Interviewer: This site mixes positive and negative side chains with nonpolar patches and exposed backbone, so a binder has to satisfy several kinds of chemistry at once. The target is a bacterial DUF2442 domain-containing protein, possibly a single domain of it, and the binder is an antibody Fv.

Target sequence: MNPCVKTVQVTDDYSLILQFTDGSRGVYDCKPLLDFGVFKELRDKPYFKRAAVEHGTVVWPHEQDICPDTLYLDSVKLENAT

Starting antibody: VH: QVQLQESGPGLVKPSETLSLTCTVSGFTDSNLPVHWVRQAPGKGLEWLGVIDTDEWKEYNTPFTSRLTISVDTSKNQFSLKLSSVTAADTAVYYCARMHLSYFLHWGQGTLVTVSS VL: EIVLTQSPDFQSVTPKEKVTITCRASQSISKYLHWYQQKPDQSPKLLIKLASRLESGIPSRFSGSGSGTDFTLTINSLEAEDAATYYCQQDDKYPETFGQGTKLEIK

Structure prediction before any mutation:
Amino acid sequence: MNPCVKTVQVTDDYSLILQFTDGSRGVYDCKPLLDFGVFKELRDKPYFKRAAVEHGTVVWPHEQDICPDTLYLDSVKLENAT
Amino acid sequence: QVQLQESGPGLVKPSETLSLTCTVSGFTDSNLPVHWVRQAPGKGLEWLGVIDTDEWKEYNTPFTSRLTISVDTSKNQFSLKLSSVTAADTAVYYCARMHLSYFLHWGQGTLVTVSS
Amino acid sequence: EIVLTQSPDFQSVTPKEKVTITCRASQSISKYLHWYQQKPDQSPKLLIKLASRLESGIPSRFSGSGSGTDFTLTINSLEAEDAATYYCQQDDKYPETFGQGTKLEIK
Repeated sequence: MNPCVKTVQVTDDYSLILQFTDGSRGVYDCKPLLDFGVFKELRDKPYFKRAAVEHGTVVWPHEQDICPDTLYLDSVKLENAT
Repeated sequence: QVQLQESGPGLVKPSETLSLTCTVSGFTDSNLPVHWVRQAPGKGLEWLGVIDTDEWKEYNTPFTSRLTISVDTSKNQFSLKLSSVTAADTAVYYCARMHLSYFLHWGQGTLVTVSS
Repeated sequence: EIVLTQSPDFQSVTPKEKVTITCRASQSISKYLHWYQQKPDQSPKLLIKLASRLESGIPSRFSGSGSGTDFTLTINSLEAEDAATYYCQQDDKYPETFGQGTKLEIK
């Protein structure tokens, strides 16, 4: 039922700007993740910026991923395109 | 169906600047990390550097003094300039898009010959 | 810089044989090793990603294995069209690096 991620844009402050398959947009704050496990590698900003969409969610080169439901439900929704 | 196309002069004189453009089409995402890789005739692949659409860049160490990579985001055009070229810079030059950690899309390559 | 050393540099092969190519990294790169095929006058083509994951559209006779420092590309039943040069590439750390290549020729 929840839409998947269609596009991702990274920010300088460890946030993801997301467009979902239902046309909605949101901002997801990754900072709370940076202290945990495999997500510690995301602290390196050049690495963080390498986020991409794979199979409807956000993935990093060394296989960090975030559940698409988490991205949809926990992002702060946007009403305007930038 | 991302497509990359290299263009530029095929012949460059020694000590001059090699200048190439990579035009990318079929890509609508906000991030477009474009890498430059070259291959001397009969030799292996050599990574030169990367630039993303936010102008973050990284150069391979031997090239940091001679190489400039840039982007014009309004045209999805990526440029490479290599100064002070010698015959050792004769190679096929590729632009390639990295997806995650691997080079998924490559241009067809353009041969640049450095010769008097 | 992470150096990738491939073996062998060259191999003459007979169709239908099993072919094994190795790539050894100068330090652990976990599984962040990818394999490419390059035919004459063509751009490289991705075969295997993340050491062992076959790229879409690549024949199942190709497989990859390994982690850490030792990696293997296998062609289980060689076909004539597989004559090409094969490269490994790592993305554990910048700079991106490639192995020196392994050229396969048909006997």

How do the two meet?

Designer: All structures and binding changes here are computational predictions, not observations. H: and L: mark the antibody's heavy and light chains, each numbered sequentially, and residues without a prefix are the target's. H:Leu100 lies against Ala52, Val59, Trp60 and Pro61. H:Asp54 pairs with Lys49 and L:Asp91 with Arg50, while L:Lys31 and L:Arg53 both pair with Glu63. Each mutant is built from and compared with the best design so far, called the reference.

Interviewer: Take H:tryptophan 56 to valine with L:tyrosine 32 to lysine. Is that enhancing, neutral or detrimental?

Designer: Strongly detrimental to predicted affinity. In the reference, H:Trp56 rests on Pro46, while L:Tyr32 lies against His62 and hydrogen-bonds to its backbone. The mutant has no reliable pose. Losing two aromatic surfaces may be the cause, but neither replacement can be singled out.

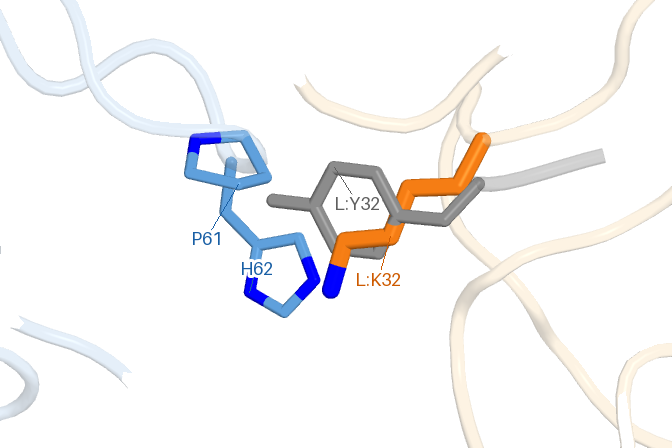
L:tyrosine 32 to lysine near Pro61 and His62, with the old side chain gray, the new one orange and target residues blue. The close-ups each come from a single predicted structure, whose polar contacts are dashed; the text follows the consensus of the predictions, so the two can differ.

Interviewer: Does L:aspartate 91 to glutamine with L:aspartate 92 to tyrosine enhance binding?

Designer: No, predicted binding falls sharply. In CDR-L3, L:Asp91 makes a salt bridge to Arg50 and a backbone hydrogen bond to His62, which L:Asp92 only grazes. The mutant cannot be placed with confidence, perhaps because it removes two negative charges from a loop facing an arginine.

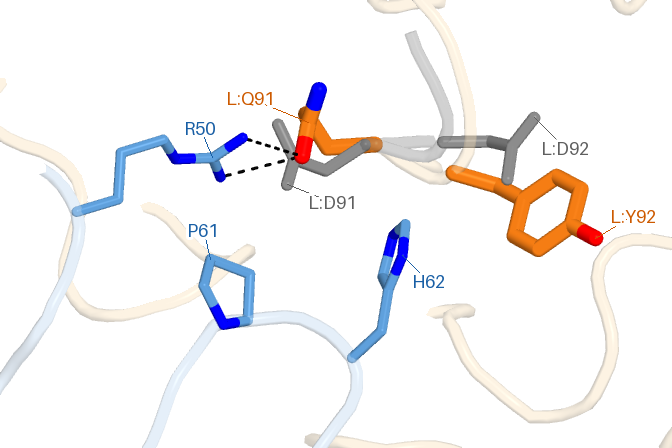
L:aspartate 91 to glutamine and L:aspartate 92 to tyrosine, with Arg50, Pro61 and His62.

Interviewer: Could L:aspartate 91 to asparagine alone cost the antibody some grip?

Designer: Yes, the modelled grip loosens greatly. Asparagine has nearly the same shape but cannot form the Arg50 salt bridge, and no dependable pose emerges. That suggests the charge matters, at least in this version of the interface.

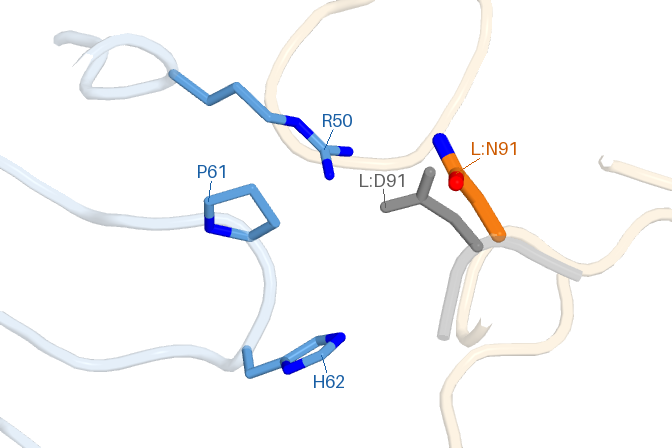
L:aspartate 91 to asparagine, with Arg50, Pro61 and His62.

Interviewer: How would you classify H:proline 33 to glutamate?

Designer: As enhancing predicted affinity, so this becomes the reference. The CDR-H1 proline has no steady target contact, whereas glutamate lies along Arg50 and forms a salt bridge with it. H:Met98 also gains contact with Arg50, and H:Leu100 with Glu54. These gains apparently outweigh H:Asp54 coming near the like-charged Asp12.

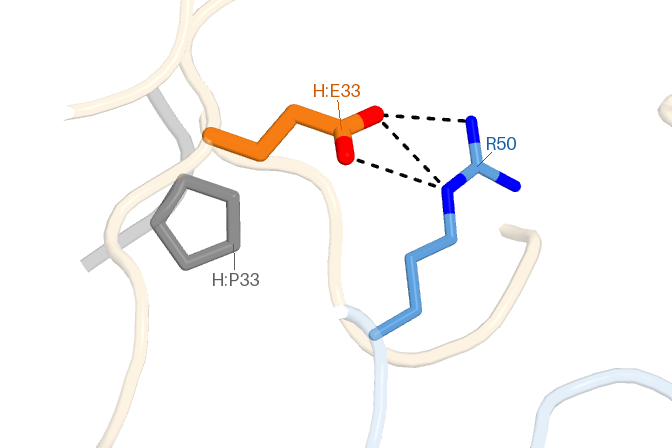
H:proline 33 to glutamate beside Arg50.

Interviewer: Does H:leucine 100 to tryptophan enhance binding?

Designer: No, it greatly reduces predicted binding. This CDR-H3 leucine nestles against Ala52, Glu54, Trp60 and Pro61, and its backbone hydrogen-bonds to Arg50. The mutant's placement is uncertain, but the indole ring is probably too large for that space.

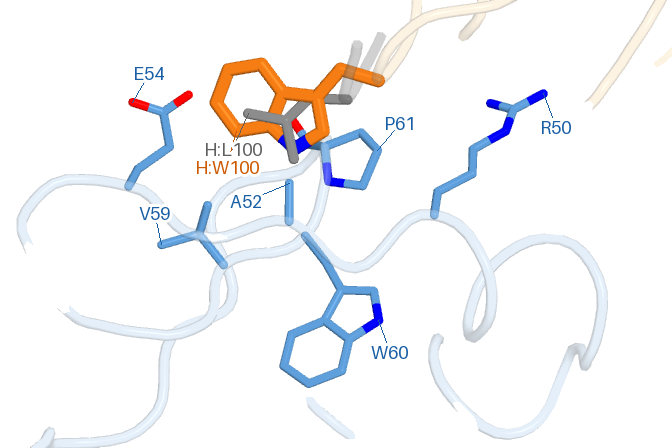
H:leucine 100 to tryptophan among Arg50, Ala52, Glu54, Val59, Trp60 and Pro61.

Interviewer: Could H:methionine 98 to glutamine cost some grip?

Designer: Yes, the predicted grip is far weaker. H:Met98, in CDR-H3, leans on Arg50, and the mutant yields no trustworthy pose. Glutamine is similar in length, so its polar amide may be a poor substitute for methionine's nonpolar packing surface.

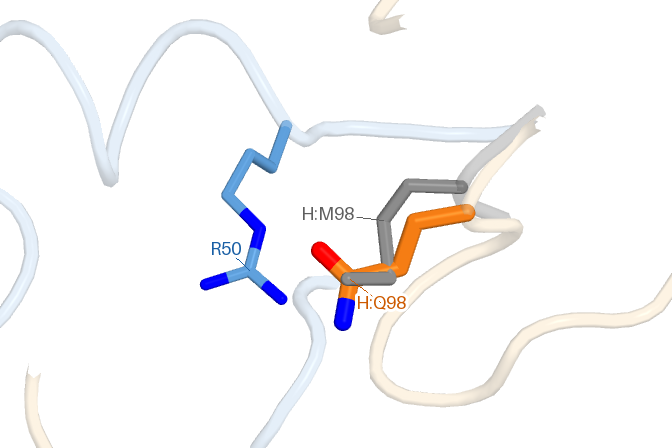
H:methionine 98 to glutamine beside Arg50.

Interviewer: Is H:serine 101 to aspartate with L:tyrosine 94 to methionine enhancing, neutral or detrimental?

Designer: Enhancing in the prediction, and both replacements enter the reference. H:Ser101 only brushes Arg50 and Pro61, while aspartate settles against Pro61. L:Tyr94 hydrogen-bonds to Arg50, which methionine hardly reaches, and H:Leu100 loses its backbone bond to Arg50. With two hydrogen bonds gone, the contacts don't readily explain the gain.

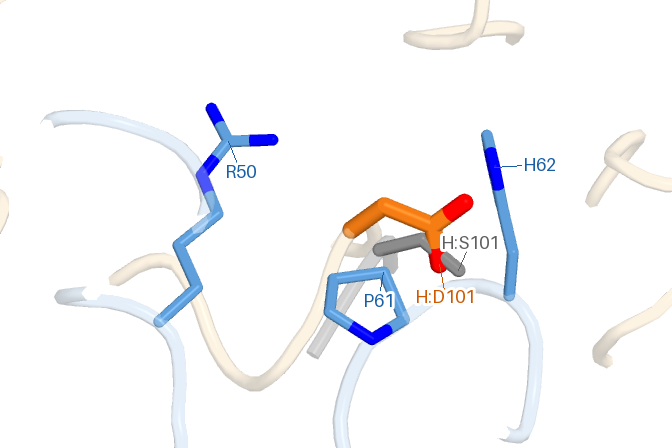
H:serine 101 to aspartate, with Arg50, Pro61 and His62.

Interviewer: Does combining H:serine 30 to threonine, H:glutamate 33 to aspartate and L:tyrosine 32 to arginine enhance binding?

Designer: No, computed binding drops steeply. In the reference, H:Ser30 touches Gln9 and bonds to the Val10 backbone, H:Glu33 pairs with Arg50, and L:Tyr32 rests on His62. The new contacts are unresolved. A shorter acid might reach Arg50 poorly, or arginine might suit His62 less, but the effects can't be separated.

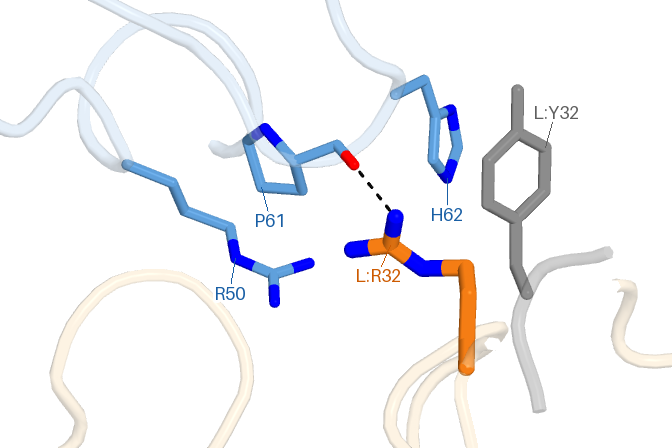
L:tyrosine 32 to arginine, with Arg50, Pro61 and His62.

Interviewer: Could H:glutamate 33 to tyrosine, H:methionine 98 to valine and H:leucine 100 to isoleucine together loosen the grip?

Designer: Yes, the predicted loss is large. The first two original residues hold Arg50, and the leucine covers Ala52, Trp60 and Pro61. The mutant, which has no convincing pose, removes an acid and adds two beta-branched side chains that may fit differently. Any of these could contribute.

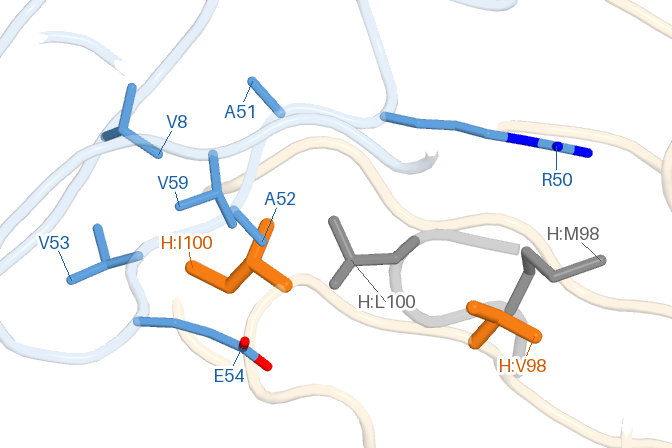
H:leucine 100 to isoleucine and H:methionine 98 to valine, laid onto the earlier design's pose near Arg50, Ala52, Glu54 and Val59.

Interviewer: How do you classify L:tyrosine 32 to glutamine with L:aspartate 92 to serine?

Designer: Detrimental to modelled affinity. Glutamine keeps the tyrosine's contact with His62, while serine loses the aspartate's faint one. Glu63 loses both its salt bridge with L:Lys31 and its packing with L:Leu50. A new hydrogen bond from H:Tyr102 to Glu54 seems too little to compensate.

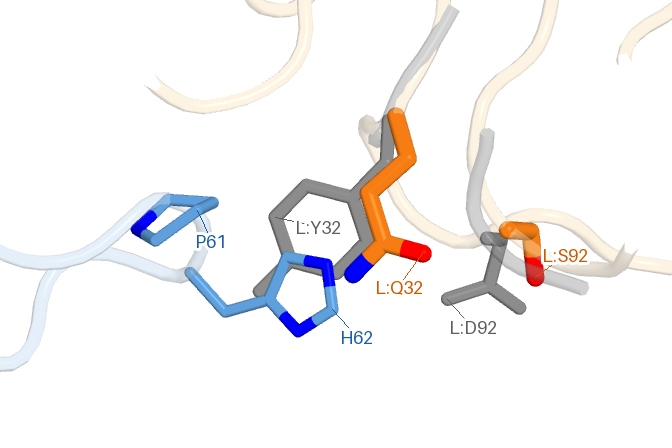
L:tyrosine 32 to glutamine and L:aspartate 92 to serine, with Pro61 and His62.

Interviewer: Does L:tyrosine 32 to aspartate with L:aspartate 91 to methionine enhance binding?

Designer: No, it reduces predicted binding. L:Asp32 keeps the packing against His62 and adds a hydrogen bond to it. But L:Met91 merely skims Arg50, which loses its salt bridges with both L:Asp91 and L:Glu96. That lost charge pairing is the likelier cause.

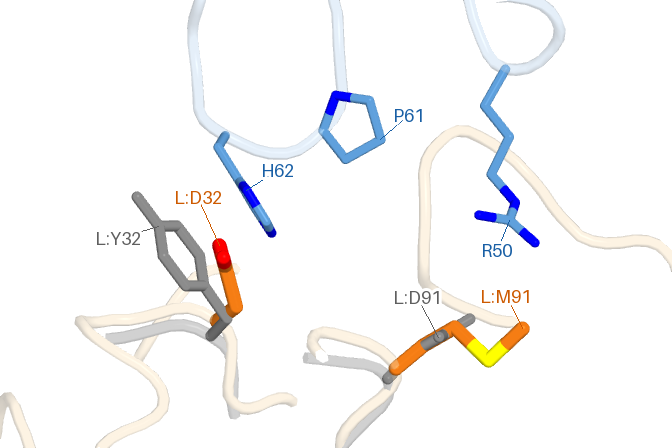
L:tyrosine 32 to aspartate and L:aspartate 91 to methionine, with Arg50, Pro61 and His62.

Interviewer: Could L:methionine 94 to tyrosine cost some grip?

Designer: No, the computed grip stays about the same, and the reference keeps methionine. Methionine grazes Arg50, the restored tyrosine has no steady contact, and the bridge from L:Glu96 to Arg50 disappears at no evident cost. Since this undoes half of the earlier pair, H:Asp101 probably accounts for that pair's gain.

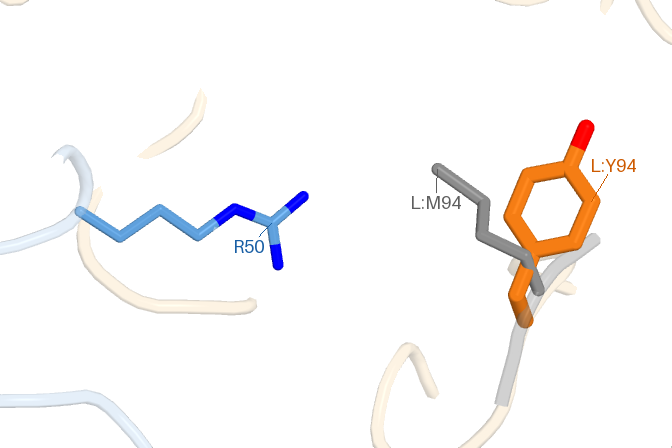
L:methionine 94 to tyrosine beside Arg50.

Interviewer: Classify H:serine 30 to threonine, H:tryptophan 56 to aspartate and L:aspartate 91 to glycine together.

Designer: They enhance predicted affinity, and all three join the reference. H:Thr30 trades serine's contacts with Gln9 and Val10 for packing against Ala52. H:Asp56 swaps tryptophan's Pro46 contact for a salt bridge with Lys49. L:Gly91 gives up the Arg50 salt bridge but hydrogen-bonds to that residue through its backbone. Elsewhere, H:Asp29 bonds backbone to backbone with Val8, and H:Tyr102 bonds to Glu54. No single replacement earns the credit, but L:Asp91 is dispensable in this combination, perhaps because Arg50 has other partners.

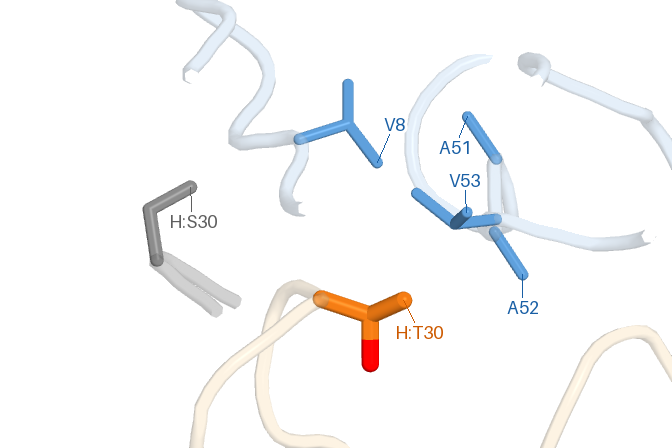
H:serine 30 to threonine near Val8, Ala51, Ala52 and Val53, with the old binder laid onto the new pose.

Interviewer: Does H:threonine 28 to leucine enhance binding?

Designer: Yes, predicted binding improves, and the reference takes on the leucine. Both the old and the new CDR-H1 residue make only glancing contact with Thr7, so the contacts leave this gain unexplained.

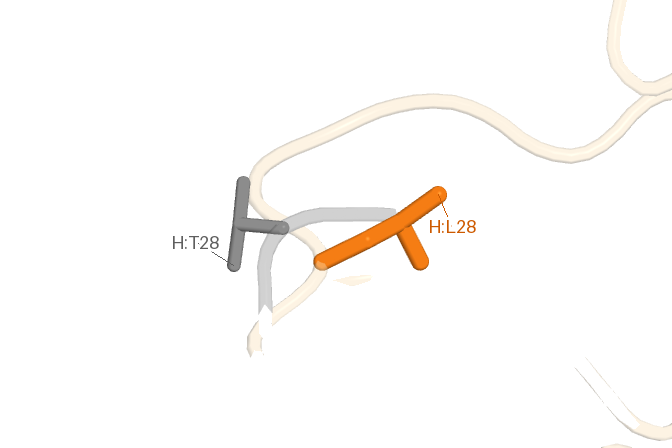
H:threonine 28 to leucine, with no target residue close enough to be drawn.

Interviewer: Could H:leucine 100 to threonine cost some grip?

Designer: Yes, the modelled grip loosens. Threonine keeps the contact with Pro61 and makes a backbone hydrogen bond to Arg50, but loses leucine's packing against Ala52 and Trp60. H:Asp54 no longer sits close to Asp12, yet that isn't enough. A smaller, more polar side chain probably covers this patch too poorly.

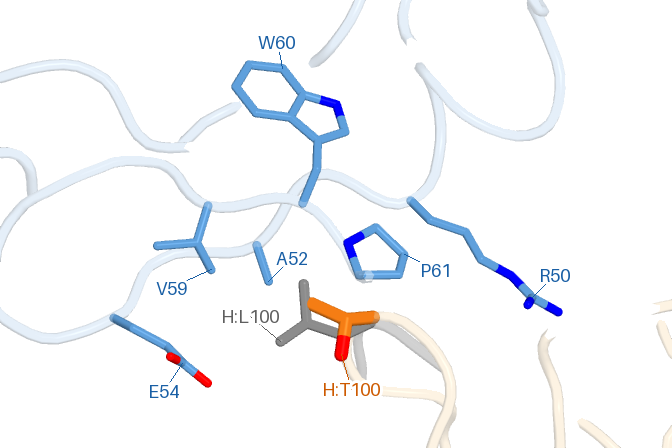
H:leucine 100 to threonine among Arg50, Ala52, Glu54, Val59, Trp60 and Pro61.

Interviewer: Take H:asparagine 31 to glutamine, H:aspartate 52 to tryptophan and L:tyrosine 32 to leucine. Enhancing, neutral or detrimental?

Designer: Severely detrimental in the prediction. H:Gln31 preserves the hydrogen bond to the Val10 backbone, and L:Leu32 touches Pro61 as well as His62. However, H:Trp52 only lies against Lys49, where aspartate forms a salt bridge, and Glu63 loses L:Lys31 and L:Leu50. The added nonpolar contact seems a poor exchange for two charge pairs.

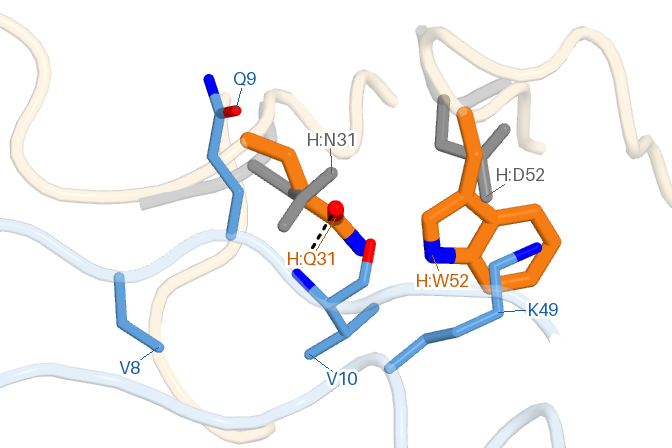
H:asparagine 31 to glutamine and H:aspartate 52 to tryptophan, with Val8, Gln9, Val10 and Lys49.

Interviewer: Does H:asparagine 31 to serine enhance binding?

Designer: No, predicted binding is essentially unaltered, so asparagine stays. Serine loses the bond to the Val10 backbone and just brushes Val8, while H:Thr30 loses a bond to the Ala51 backbone. H:Asp54 also ends up farther from Asp12, and less repulsion might offset those losses.

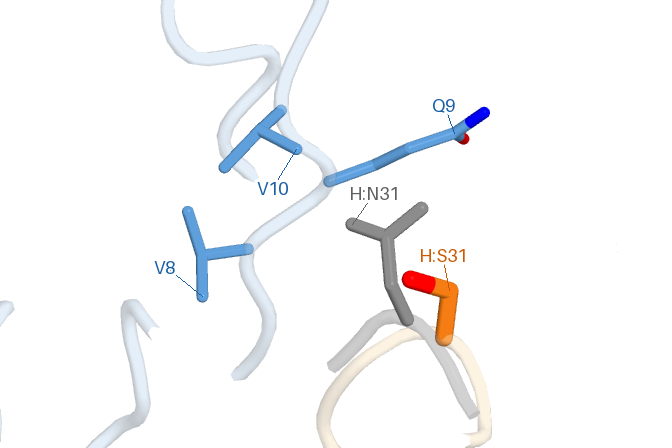
H:asparagine 31 to serine, with Val8, Gln9 and Val10.

Interviewer: Could H:leucine 100 to tyrosine weaken the grip?

Designer: Yes, the expected grip is far weaker. Leucine's fit against Ala52, Trp60 and Pro61 gives way to an uncertain pose. Together with the tryptophan and threonine mutants, this suggests a space suited to a medium-sized aliphatic side chain.

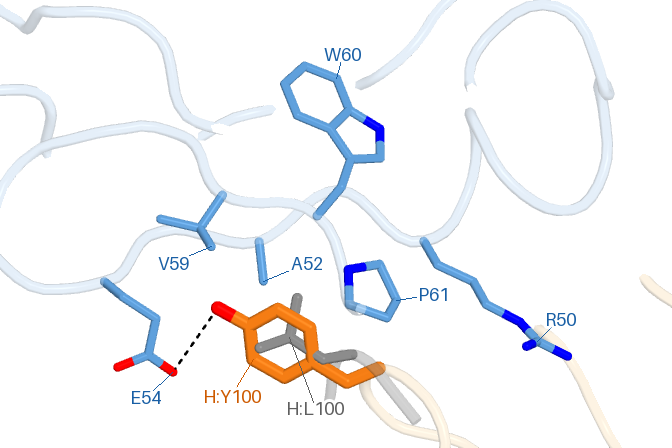
H:leucine 100 to tyrosine among Arg50, Ala52, Glu54, Val59, Trp60 and Pro61.

Interviewer: Which design ranks best overall?

Designer: The reference carrying H:Leu28, H:Thr30, H:Glu33, H:Asp56, H:Asp101, L:Gly91 and L:Met94. It is predicted to bind far better than the starting antibody, and its interface is modelled with confidence.

Its sequence: VH: QVQLQESGPGLVKPSETLSLTCTVSGFLDTNLEVHWVRQAPGKGLEWLGVIDTDEDKEYNTPFTSRLTISVDTSKNQFSLKLSSVTAADTAVYYCARMHLDYFLHWGQGTLVTVSS VL: EIVLTQSPDFQSVTPKEKVTITCRASQSISKYLHWYQQKPDQSPKLLIKLASRLESGIPSRFSGSGSGTDFTLTINSLEAEDAATYYCQQGDKMPETFGQGTKLEIK

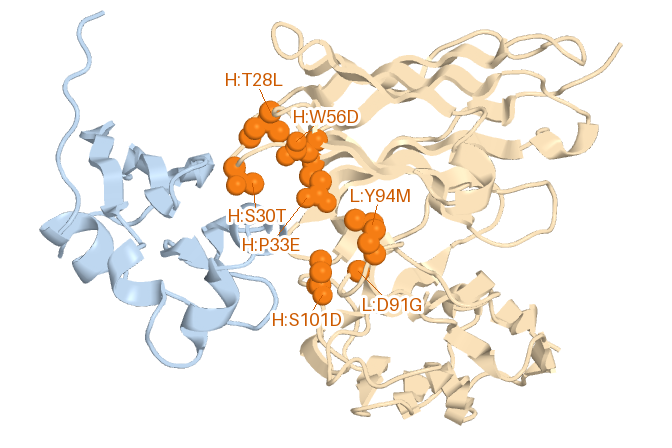
The whole final complex, with the target pale blue, the binder pale orange and side chains that differ from the start as orange spheres.

Interviewer: What does this target want from a binder?

Designer: The predictions favor acids around its two basic residues: H:Asp52, H:Asp54 and H:Asp56 for Lys49, and H:Glu33 and L:Glu96 for Arg50, supported by nonpolar H:Met98 and the backbone of L:Gly91. They favor H:Leu100 against Ala52, Trp60 and Pro61, with H:Asp101 alongside.

Around that core, the best design has CDR-H1 hydrogen-bonding to the backbone of Val8, Val10 and Ala51, and H:His99 and H:Tyr102 bonding to Glu54. Basic L:Lys31 and L:Arg53 meet Glu63. H:Leu28 is also preferred, for no clear structural reason.

The predictions disfavor aromatic or small polar replacements for H:Leu100, an amide in place of H:Met98, and removing an acid from Lys49 or Arg50 without compensating contacts. They also support keeping L:Tyr32 against His62, since every mutant that replaces it ranks lower, though always with other replacements alongside.